Interviewer: What surface does the binder cover on this thioredoxin family protein from Oligoflexus?

Designer: A patch of loops and a neighbouring strand, which our nanobody meets with CDR3 and nearby framework residues. The structures are predicted, and every verdict on binding is computed from them, not measured.

Interviewer: Here is the target: MNEIQGSEAFQSKIIATGGSFLLDFWGPSCAPCIDLNRALEALENDYHGKLTFVKINADEEIDIATQYGIRGLPTLILIHKGKIVDRWIGVMAMATLKAKLDKALGALM

And the starting nanobody: EVQLVESGGGLVQTGDSLRLSCAASGSVSSIDDVAWFRQAPGKQRELVARVRHDGSLEYADFAKVRFTISRDTAKQTVYLQMSSLRPEDTAVYYCAVTTRIASYWGQGTQVTVSS

Predicted starting complex, target first:
Amino acid sequence: MNEIQGSEAFQSKIIATGGSFLLDFWGPSCAPCIDLNRALEALENDYHGKLTFVKINADEEIDIATQYGIRGLPTLILIHKGKIVDRWIGVMAMATLKAKLDKALGALM
Amino acid sequence: EVQLVESGGGLVQTGDSLRLSCAASGSVSSIDDVAWFRQAPGKQRELVARVRHDGSLEYADFAKVRFTISRDTAKQTVYLQMSSLRPEDTAVYYCAVTTRIASYWGQGTQVTVSS
């Protein structure tokens, strides 16, 4: 799972591309984040070509986290064509995560 | 989900004391740890003080002598008592909590210490 560092990379790689992204806001001292990241890594290949997973360290990327109103970790934000489509806070079971992603992607069709 | 509201910030002078409060609501029975963090302009967020699940305390070096974290579980409120304030303590102060599934923090309260 790729990590975004810096506002310029965020704008050029995520916002300007017109694609679909799942932003994983996490922190190294956030135990629930570690569990969610494992679930995301296990699911990532299932969404190849549909949804690109990227992680953003909220403790380092303060400006990006502030821009998206991040007030809890882990936070997932679904971006499509540079706009927020959905967001979720907290670790969840892989089956629940897959169901939420499939429902959100289905709504984009 | 837990909602947090910080209060008690303001403009004070060097040497003053100030008490910050944090009201917690929502799924408050799931809270394991509570903490205060601060962020000065252009700097990373840093820990000030923490109360862990087992009741043990952690303080940053700059806070060990001058600041006290406490928790009132009956009121679902966390406090940060700050004394001997210095201009270097100027920051936005955030209350944070940790549950099994997430960490949360509020909007913050501004503390400004003038010379």
């Amino acid at each position: 799972m790729n990590e975004i560092q810096g506002s310029e990379a965020f704008q050029s790689k995520i916002i300007a591309t017109g694609g679909s992204f799942l932003l994983d806001f996490w922190g190294p001292s956030c135990a629930p984040c570690i569990d969610l990241n494992r679930a995301l890594e296990a699911l990532e290949n299932d969404y190849h070509g549909k949804l690109t997973f990227v992680k953003i360290n909220a403790d380092e990327e303060i400006d990006i986290a502030t821009q998206y109103g991040i007030r809890g970790l882990p936070t997932l934000i679904l971006i499509h064509k540079g706009k927020i489509v959905d967001r979720w806070i907290g670790v969840m079971a892989m089956a629940t995560l897959k169901a939420k992603l499939d429902k959100a992607l289905g709504a984009l069709m | 989900e837990v909602q947090l509201v910080e209060s008690g910030g303001g403009l004070v002078q060097t040497g003053d004391s100030l008490r910050l409060s944090c009201a917690a609501s929502g799924s408050v029975s799931s809270i394991d740890d509570v903490a205060w963090f601060r962020q000065a302009p252009g700097k990373q967020r840093e820990l000030v003080a923490r109360v862990r699940h087992d009741g043990s305390l952690e303080y940053a070096d700059f806070a060990k002598v001058r600041f006290t974290i406490s928790r009132d579980t009956a009121k679902q409120t966390v406090y940060l008592q700050m004394s001997s304030l210095r201009p270097e303590d100027t920051a936005v102060y955030y209350c944070a909590v940790t549950t099994r599934i997430a960490s949360y923090w509020g909007q913050g309260t501004q503390v400004t210490v003038s010379s």

Numbering runs sequentially along each chain, with no antibody scheme. What does p.Ile101Leu/p.Tyr104Asn do in the binder's CDR3?

Designer: Ile101 rests against the target's Val91 and shares a backbone hydrogen bond with it, while Tyr104 lies against the target's Ile89. Predicted affinity falls sharply, and no reliable binding pose emerges. Disturbed hydrophobic packing may be responsible, but neither mutation can be singled out.

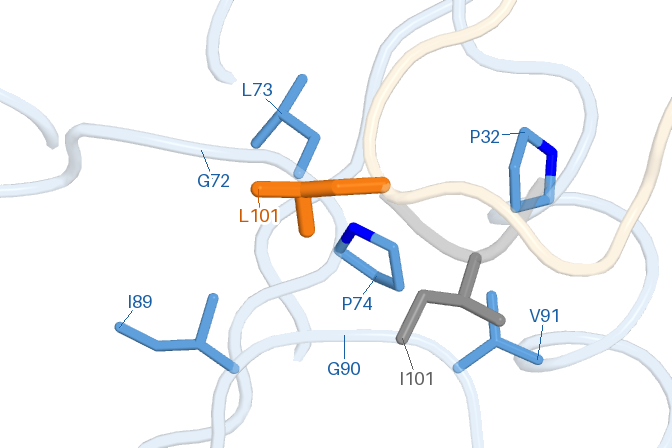
The p.Ile101Leu site near target Val91, Gly90 and Pro32, with the old side chain gray, the new one orange and target residues blue. Here and below, any dashes link polar atoms that lie close in one sampled model; the text counts only contacts that most of the models share.

Interviewer: And p.Arg100Met/p.Tyr104Ala?

Designer: The binder's Arg100 only grazes the target's Pro32 and Val91, and Tyr104 covers Ile89. Computed binding goes far down, again without a dependable pose. The pair removes a charge and an aromatic ring, and either loss could matter.

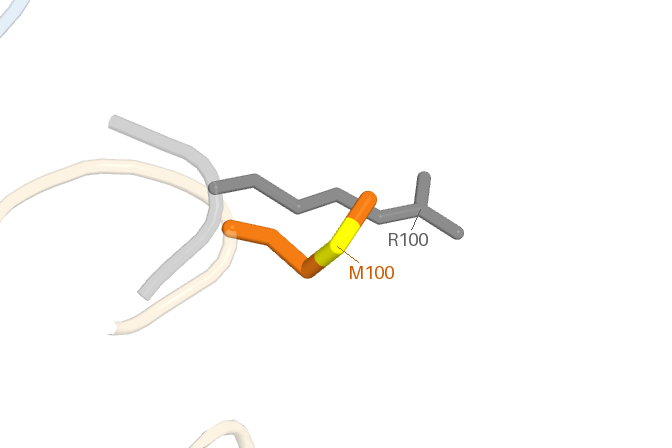
The p.Arg100Met site, laid onto the earlier design's pose, with no target residue close enough to draw.

Interviewer: What about p.Ser103Met?

Designer: Ser103, in CDR3, makes a backbone hydrogen bond with the target's Leu73. This design is predicted to bind more tightly and becomes the current lead. Methionine keeps that bond and reaches the target's Cys30, plausibly because a long, flexible, nonpolar chain suits a cysteine neighbour. The binder's framework also engages, with Phe37 against target Ser29, Gln39 against Ile62 and Gln44 against Glu60.

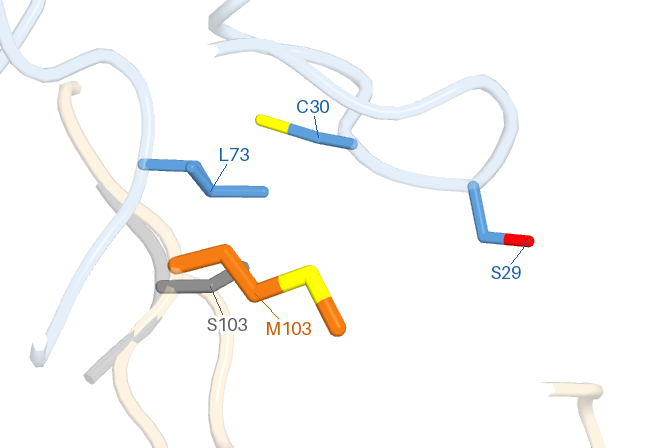
The p.Ser103Met site with target Ser29, Cys30 and Leu73.

Interviewer: What happens with p.Met103Ala?

Designer: Met103 has the Cys30 contact and the Leu73 bond. Predicted affinity falls. Alanine keeps the bond, and the binder's Trp105 gains one to the backbone of target Ile70, but the Cys30 contact and those new framework contacts disappear. Being nonpolar seems insufficient without reach.

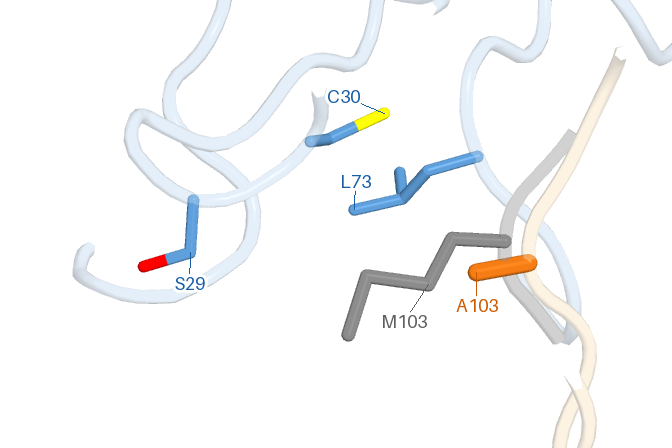
The p.Met103Ala site with target Ser29, Cys30 and Leu73.

Interviewer: How does p.Thr99Arg fare?

Designer: Thr99, in CDR3, just brushes the target's Pro32. Computed binding goes down. Arginine brushes Pro32 too, so the contacts don't explain the drop.

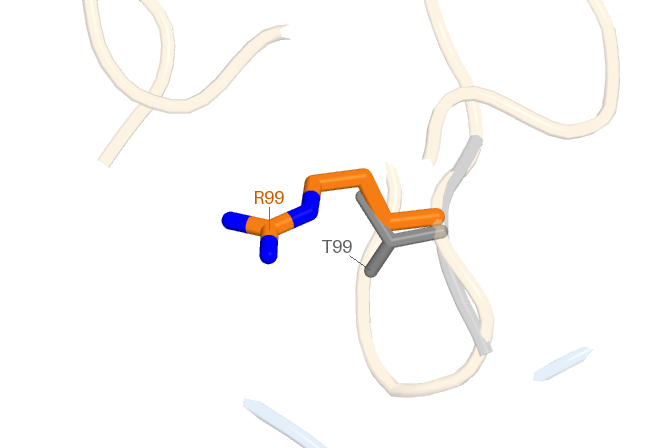
The p.Thr99Arg site, with no target residue close enough to draw.

Interviewer: And p.Met103Asn/p.Tyr104His together?

Designer: In the current lead, Met103 meets Cys30 and bonds to Leu73, and Tyr104 sits on Ile89. The design is predicted to bind far more weakly, with no trustworthy pose. More polar side chains may suit those nonpolar partners poorly, though their separate effects are unknown.

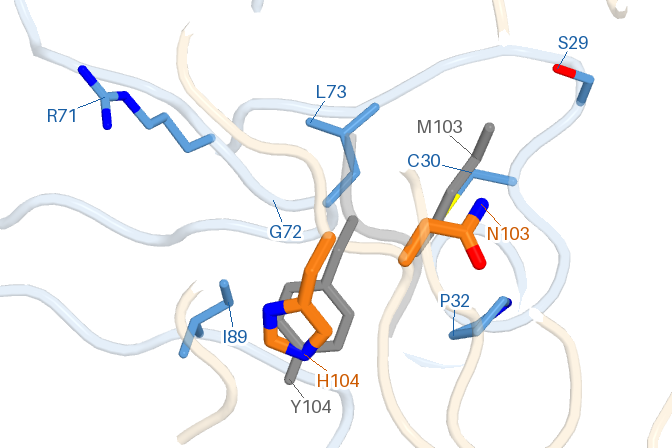
The p.Met103Asn/p.Tyr104His sites with target residues including Cys30, Leu73 and Ile89.

Interviewer: What comes of p.Ile101Phe/p.Tyr104Ile?

Designer: Ile101 has its packing and backbone bond with Val91, and Tyr104 its contact with Ile89. Predicted affinity is about unchanged, so the current lead stays. Phe101 retains the bond without the packing, and Ile104 only skims the target's Arg71 and Gly72. Those particular side-chain contacts look dispensable here.

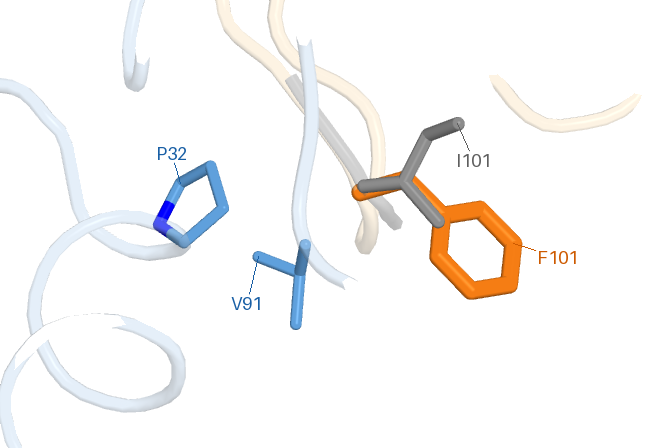
The p.Ile101Phe site with target Pro32 and Val91.

Interviewer: What about p.Thr99Ala?

Designer: Thr99 has only its faint contact with Pro32. Computed binding goes down, although alanine keeps that contact. Since a larger and a smaller residue both do worse, threonine may help shape the loop, but that is an inference.

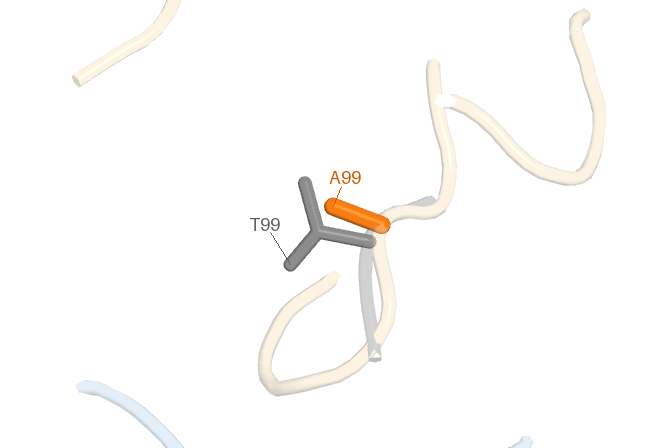
The p.Thr99Ala site, with no target residue close enough to draw.

Interviewer: And next door, p.Thr98Pro?

Designer: The binder's Thr98 presses against the target's Pro32. Predicted affinity falls steeply. Pro98 makes no lasting target contact, Phe37 loses Ser29, and Met103 loses Cys30. Proline restricts the backbone and lacks an amide hydrogen, so it may distort the base of CDR3.

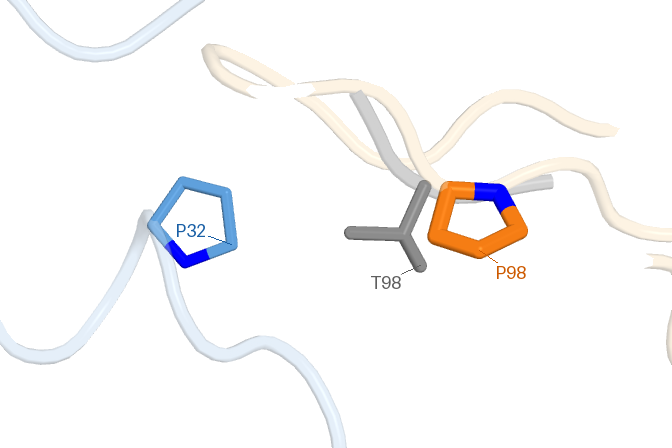
The p.Thr98Pro site with target Pro32.

Interviewer: What does p.Arg50Leu do in CDR2?

Designer: Arg50 lightly touches the target's Ser29. The design is predicted to bind more weakly. Leucine has no consistent target contact, perhaps because it lacks arginine's length and polar tip, though so faint a contact is a thin explanation.

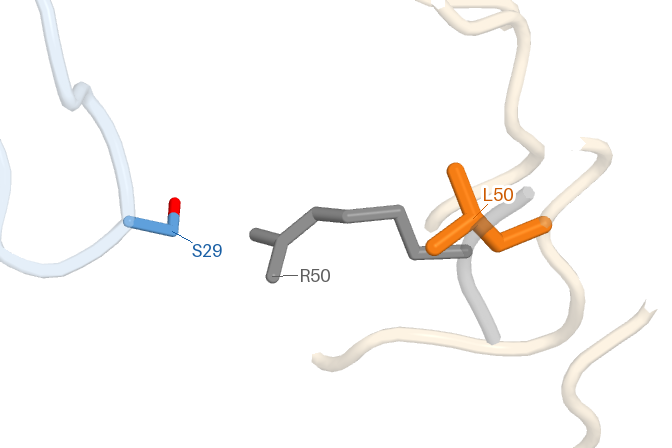
The p.Arg50Leu site with target Ser29.

Interviewer: How about p.Tyr104Leu alone?

Designer: Tyr104 lies against Ile89. Computed binding holds about level, and the current lead is kept. Leucine merely grazes Arg71, Gly72 and Ile89, suggesting that the aromatic ring is not essential.

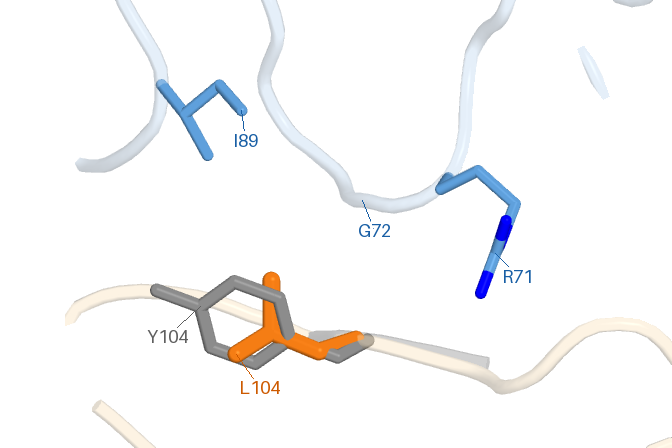
The p.Tyr104Leu site with target Arg71, Gly72 and Ile89.

Interviewer: And p.Ile101Pro?

Designer: Ile101 meets Val91 through both side chain and backbone. Predicted affinity falls. Proline keeps the backbone bond but loses the packing. Phenylalanine also lost that packing in a design that held level, so proline's rigidity may be the larger problem.

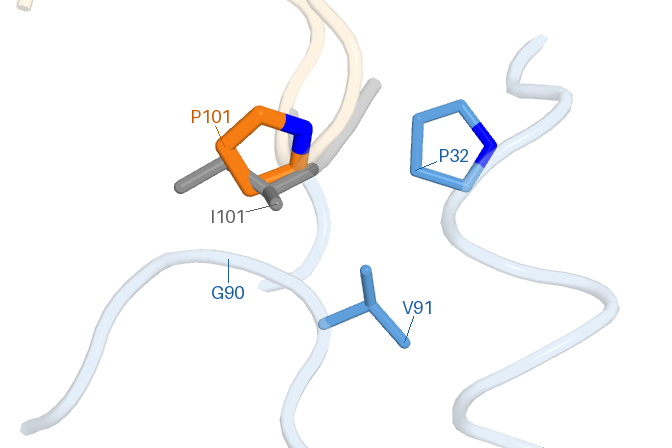
The p.Ile101Pro site with target Pro32, Gly90 and Val91.

Interviewer: What happens with p.Arg100Lys?

Designer: Arg100 sits at the fringe of Pro32 and Val91. Computed binding is essentially the same, and the mutation is not carried forward. Lysine keeps the positive charge and the same glancing contacts, as fits a conservative exchange.

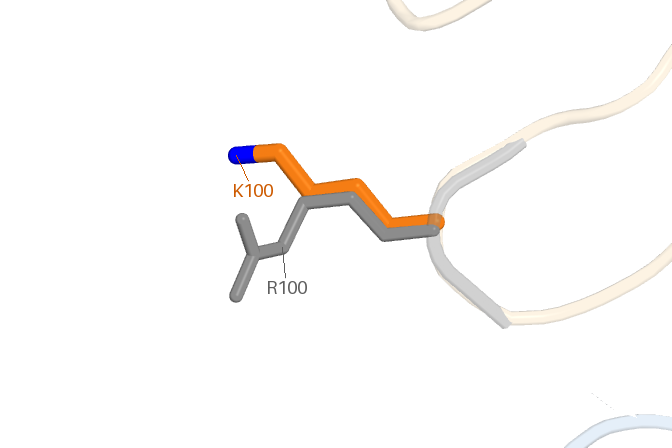
The p.Arg100Lys site, with no target residue close enough to draw.

Interviewer: What about p.Ile101Tyr/p.Ala102Leu?

Designer: Ile101 rests on and bonds to Val91. Its CDR3 neighbour Ala102 makes only faint contact with the target's Pro32, Leu73, Pro74, Ile89 and Gly90. Predicted affinity rises, making this the current lead. Tyr101 keeps the backbone bond, while Leu102 settles against Gly72, Leu73, Ile89 and Gly90. Leucine plausibly fills a nonpolar space that alanine leaves open, but the gain belongs to the pair.

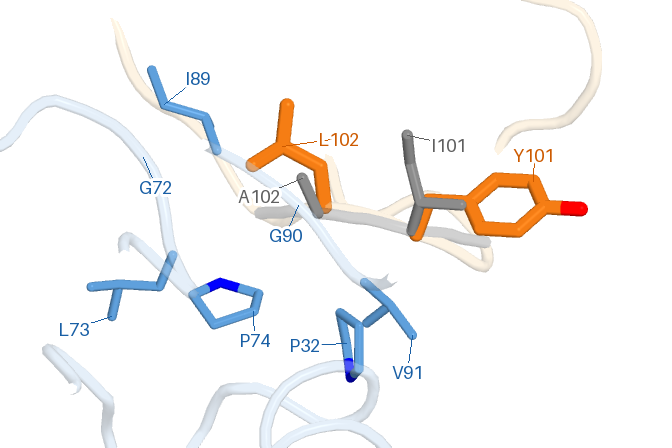
The p.Ile101Tyr/p.Ala102Leu sites with target residues including Gly72, Leu73, Ile89, Gly90 and Val91.

Interviewer: In that setting, what does p.Met103Ser do?

Designer: Met103 still touches Cys30 and bonds to Leu73. Computed binding goes down. Serine preserves the bond but loses Cys30, as alanine does, which again points to methionine's reach.

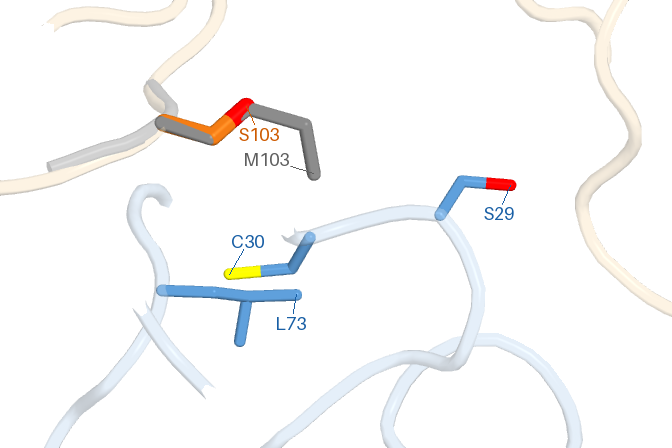
The p.Met103Ser site with target Ser29, Cys30 and Leu73.

Interviewer: And p.Leu102His/p.Met103Glu?

Designer: Leu102 nestles against Gly72, Leu73, Ile89 and Gly90, and Met103 engages Cys30 and Leu73. This design is predicted to bind much more weakly, and its pose is uncertain. Burying a polar ring and a negative charge against largely nonpolar surface is probably costly, though I can't divide the effect between them.

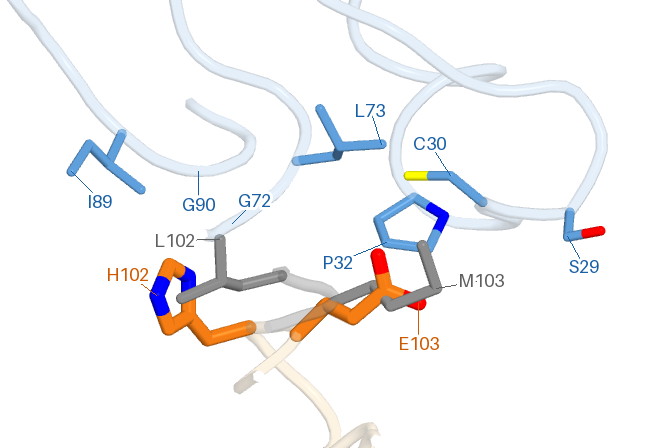
The p.Leu102His/p.Met103Glu sites, laid onto the earlier design's pose, with target residues including Cys30, Leu73 and Ile89.

Interviewer: How does p.Tyr104Trp fare?

Designer: In the current lead, Tyr104 only skims Arg71 and Gly72. Predicted affinity hardly moves, so tyrosine stays. Tryptophan skims the same residues, and its larger ring apparently finds nothing more to cover.

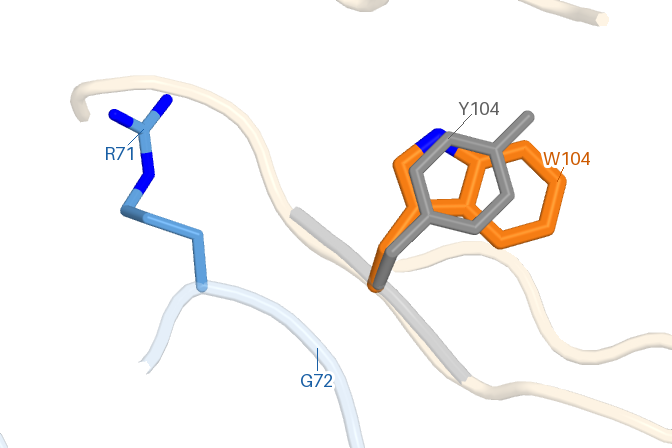
The p.Tyr104Trp site with target Arg71 and Gly72.

Interviewer: And p.Tyr104Asn by itself?

Designer: Tyr104 has just that light contact with Arg71 and Gly72. Computed binding goes up, and this becomes the current lead. Asparagine's contacts are equally light, so they don't explain the gain. The same mutation accompanies p.Ile101Leu in the design that loses its pose, but there tyrosine starts on Ile89. Its effect may depend on its neighbours.

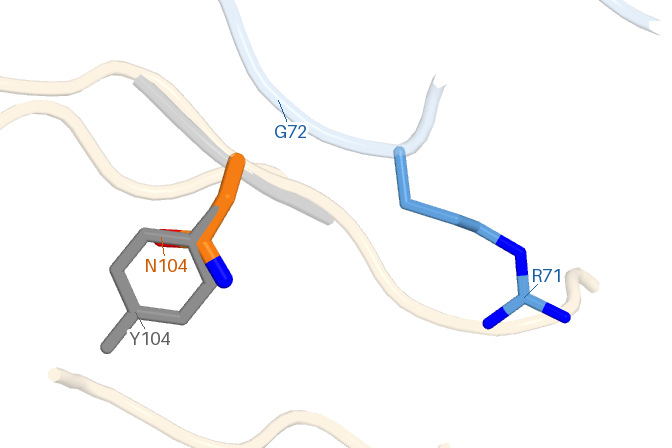
The p.Tyr104Asn site with target Arg71 and Gly72.

Interviewer: What does p.Thr98Pro/p.Tyr101Lys do?

Designer: Thr98 lies against Pro32, and Tyr101 now packs against Val91 as well as bonding to its backbone. Predicted affinity falls a long way, leaving no convincing pose. Proline at 98 is very damaging alone in an earlier design, so lysine's share is unclear.

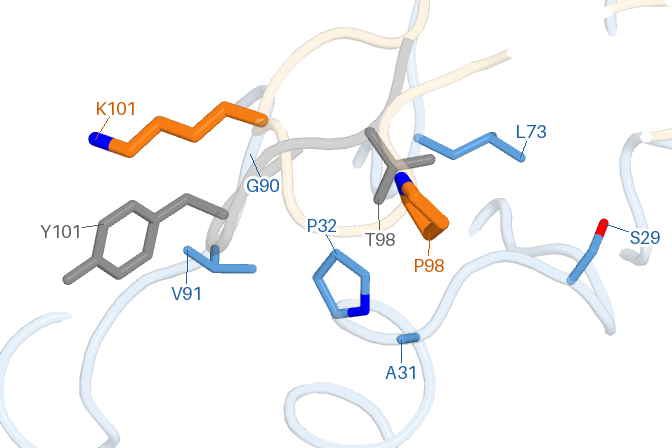
The p.Thr98Pro/p.Tyr101Lys sites with target residues including Pro32, Gly90 and Val91.

Interviewer: Which design is best overall?

Designer: The one carrying p.Ile101Tyr/p.Ala102Leu/p.Ser103Met/p.Tyr104Asn. It is predicted to bind far more tightly than the start, with a confidently modelled interface.

Its sequence is: EVQLVESGGGLVQTGDSLRLSCAASGSVSSIDDVAWFRQAPGKQRELVARVRHDGSLEYADFAKVRFTISRDTAKQTVYLQMSSLRPEDTAVYYCAVTTRYLMNWGQGTQVTVSS

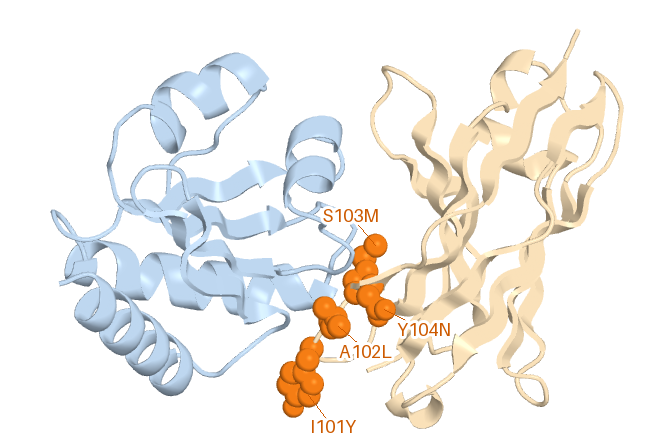
The whole final complex, with the target pale blue, the binder pale orange and side chains that differ from the start as orange spheres.

Interviewer: So what does this target want from a binder?

Designer: The predictions favor backbone hydrogen bonds from binder positions 101, 103 and 105 to the target's Val91, Leu73 and Arg71, surrounded by nonpolar packing. Position 103 wants a long side chain like methionine that reaches Cys30. Leucine at 102 covers Gly72, Leu73 and Ile89, paired with tyrosine at 101 on Val91. Trp105 lies along Ile70 to Leu73, and Thr98 meets Pro32.

The binder's framework extends the interface, with Phe37 on Ser29, Gln39 on Ile62, Gln44 on Glu60, and Arg45 packing against and backbone-bonding to Asp59, though none of these is tested by mutation. Position 104 accepts several side chains, with asparagine favored in the final setting, and lysine can stand in for Arg100.

The predictions argue for keeping Thr99 and Arg50, and against proline at 98 or 101, short side chains at 103, and polar or charged replacements at 102 and 103 together.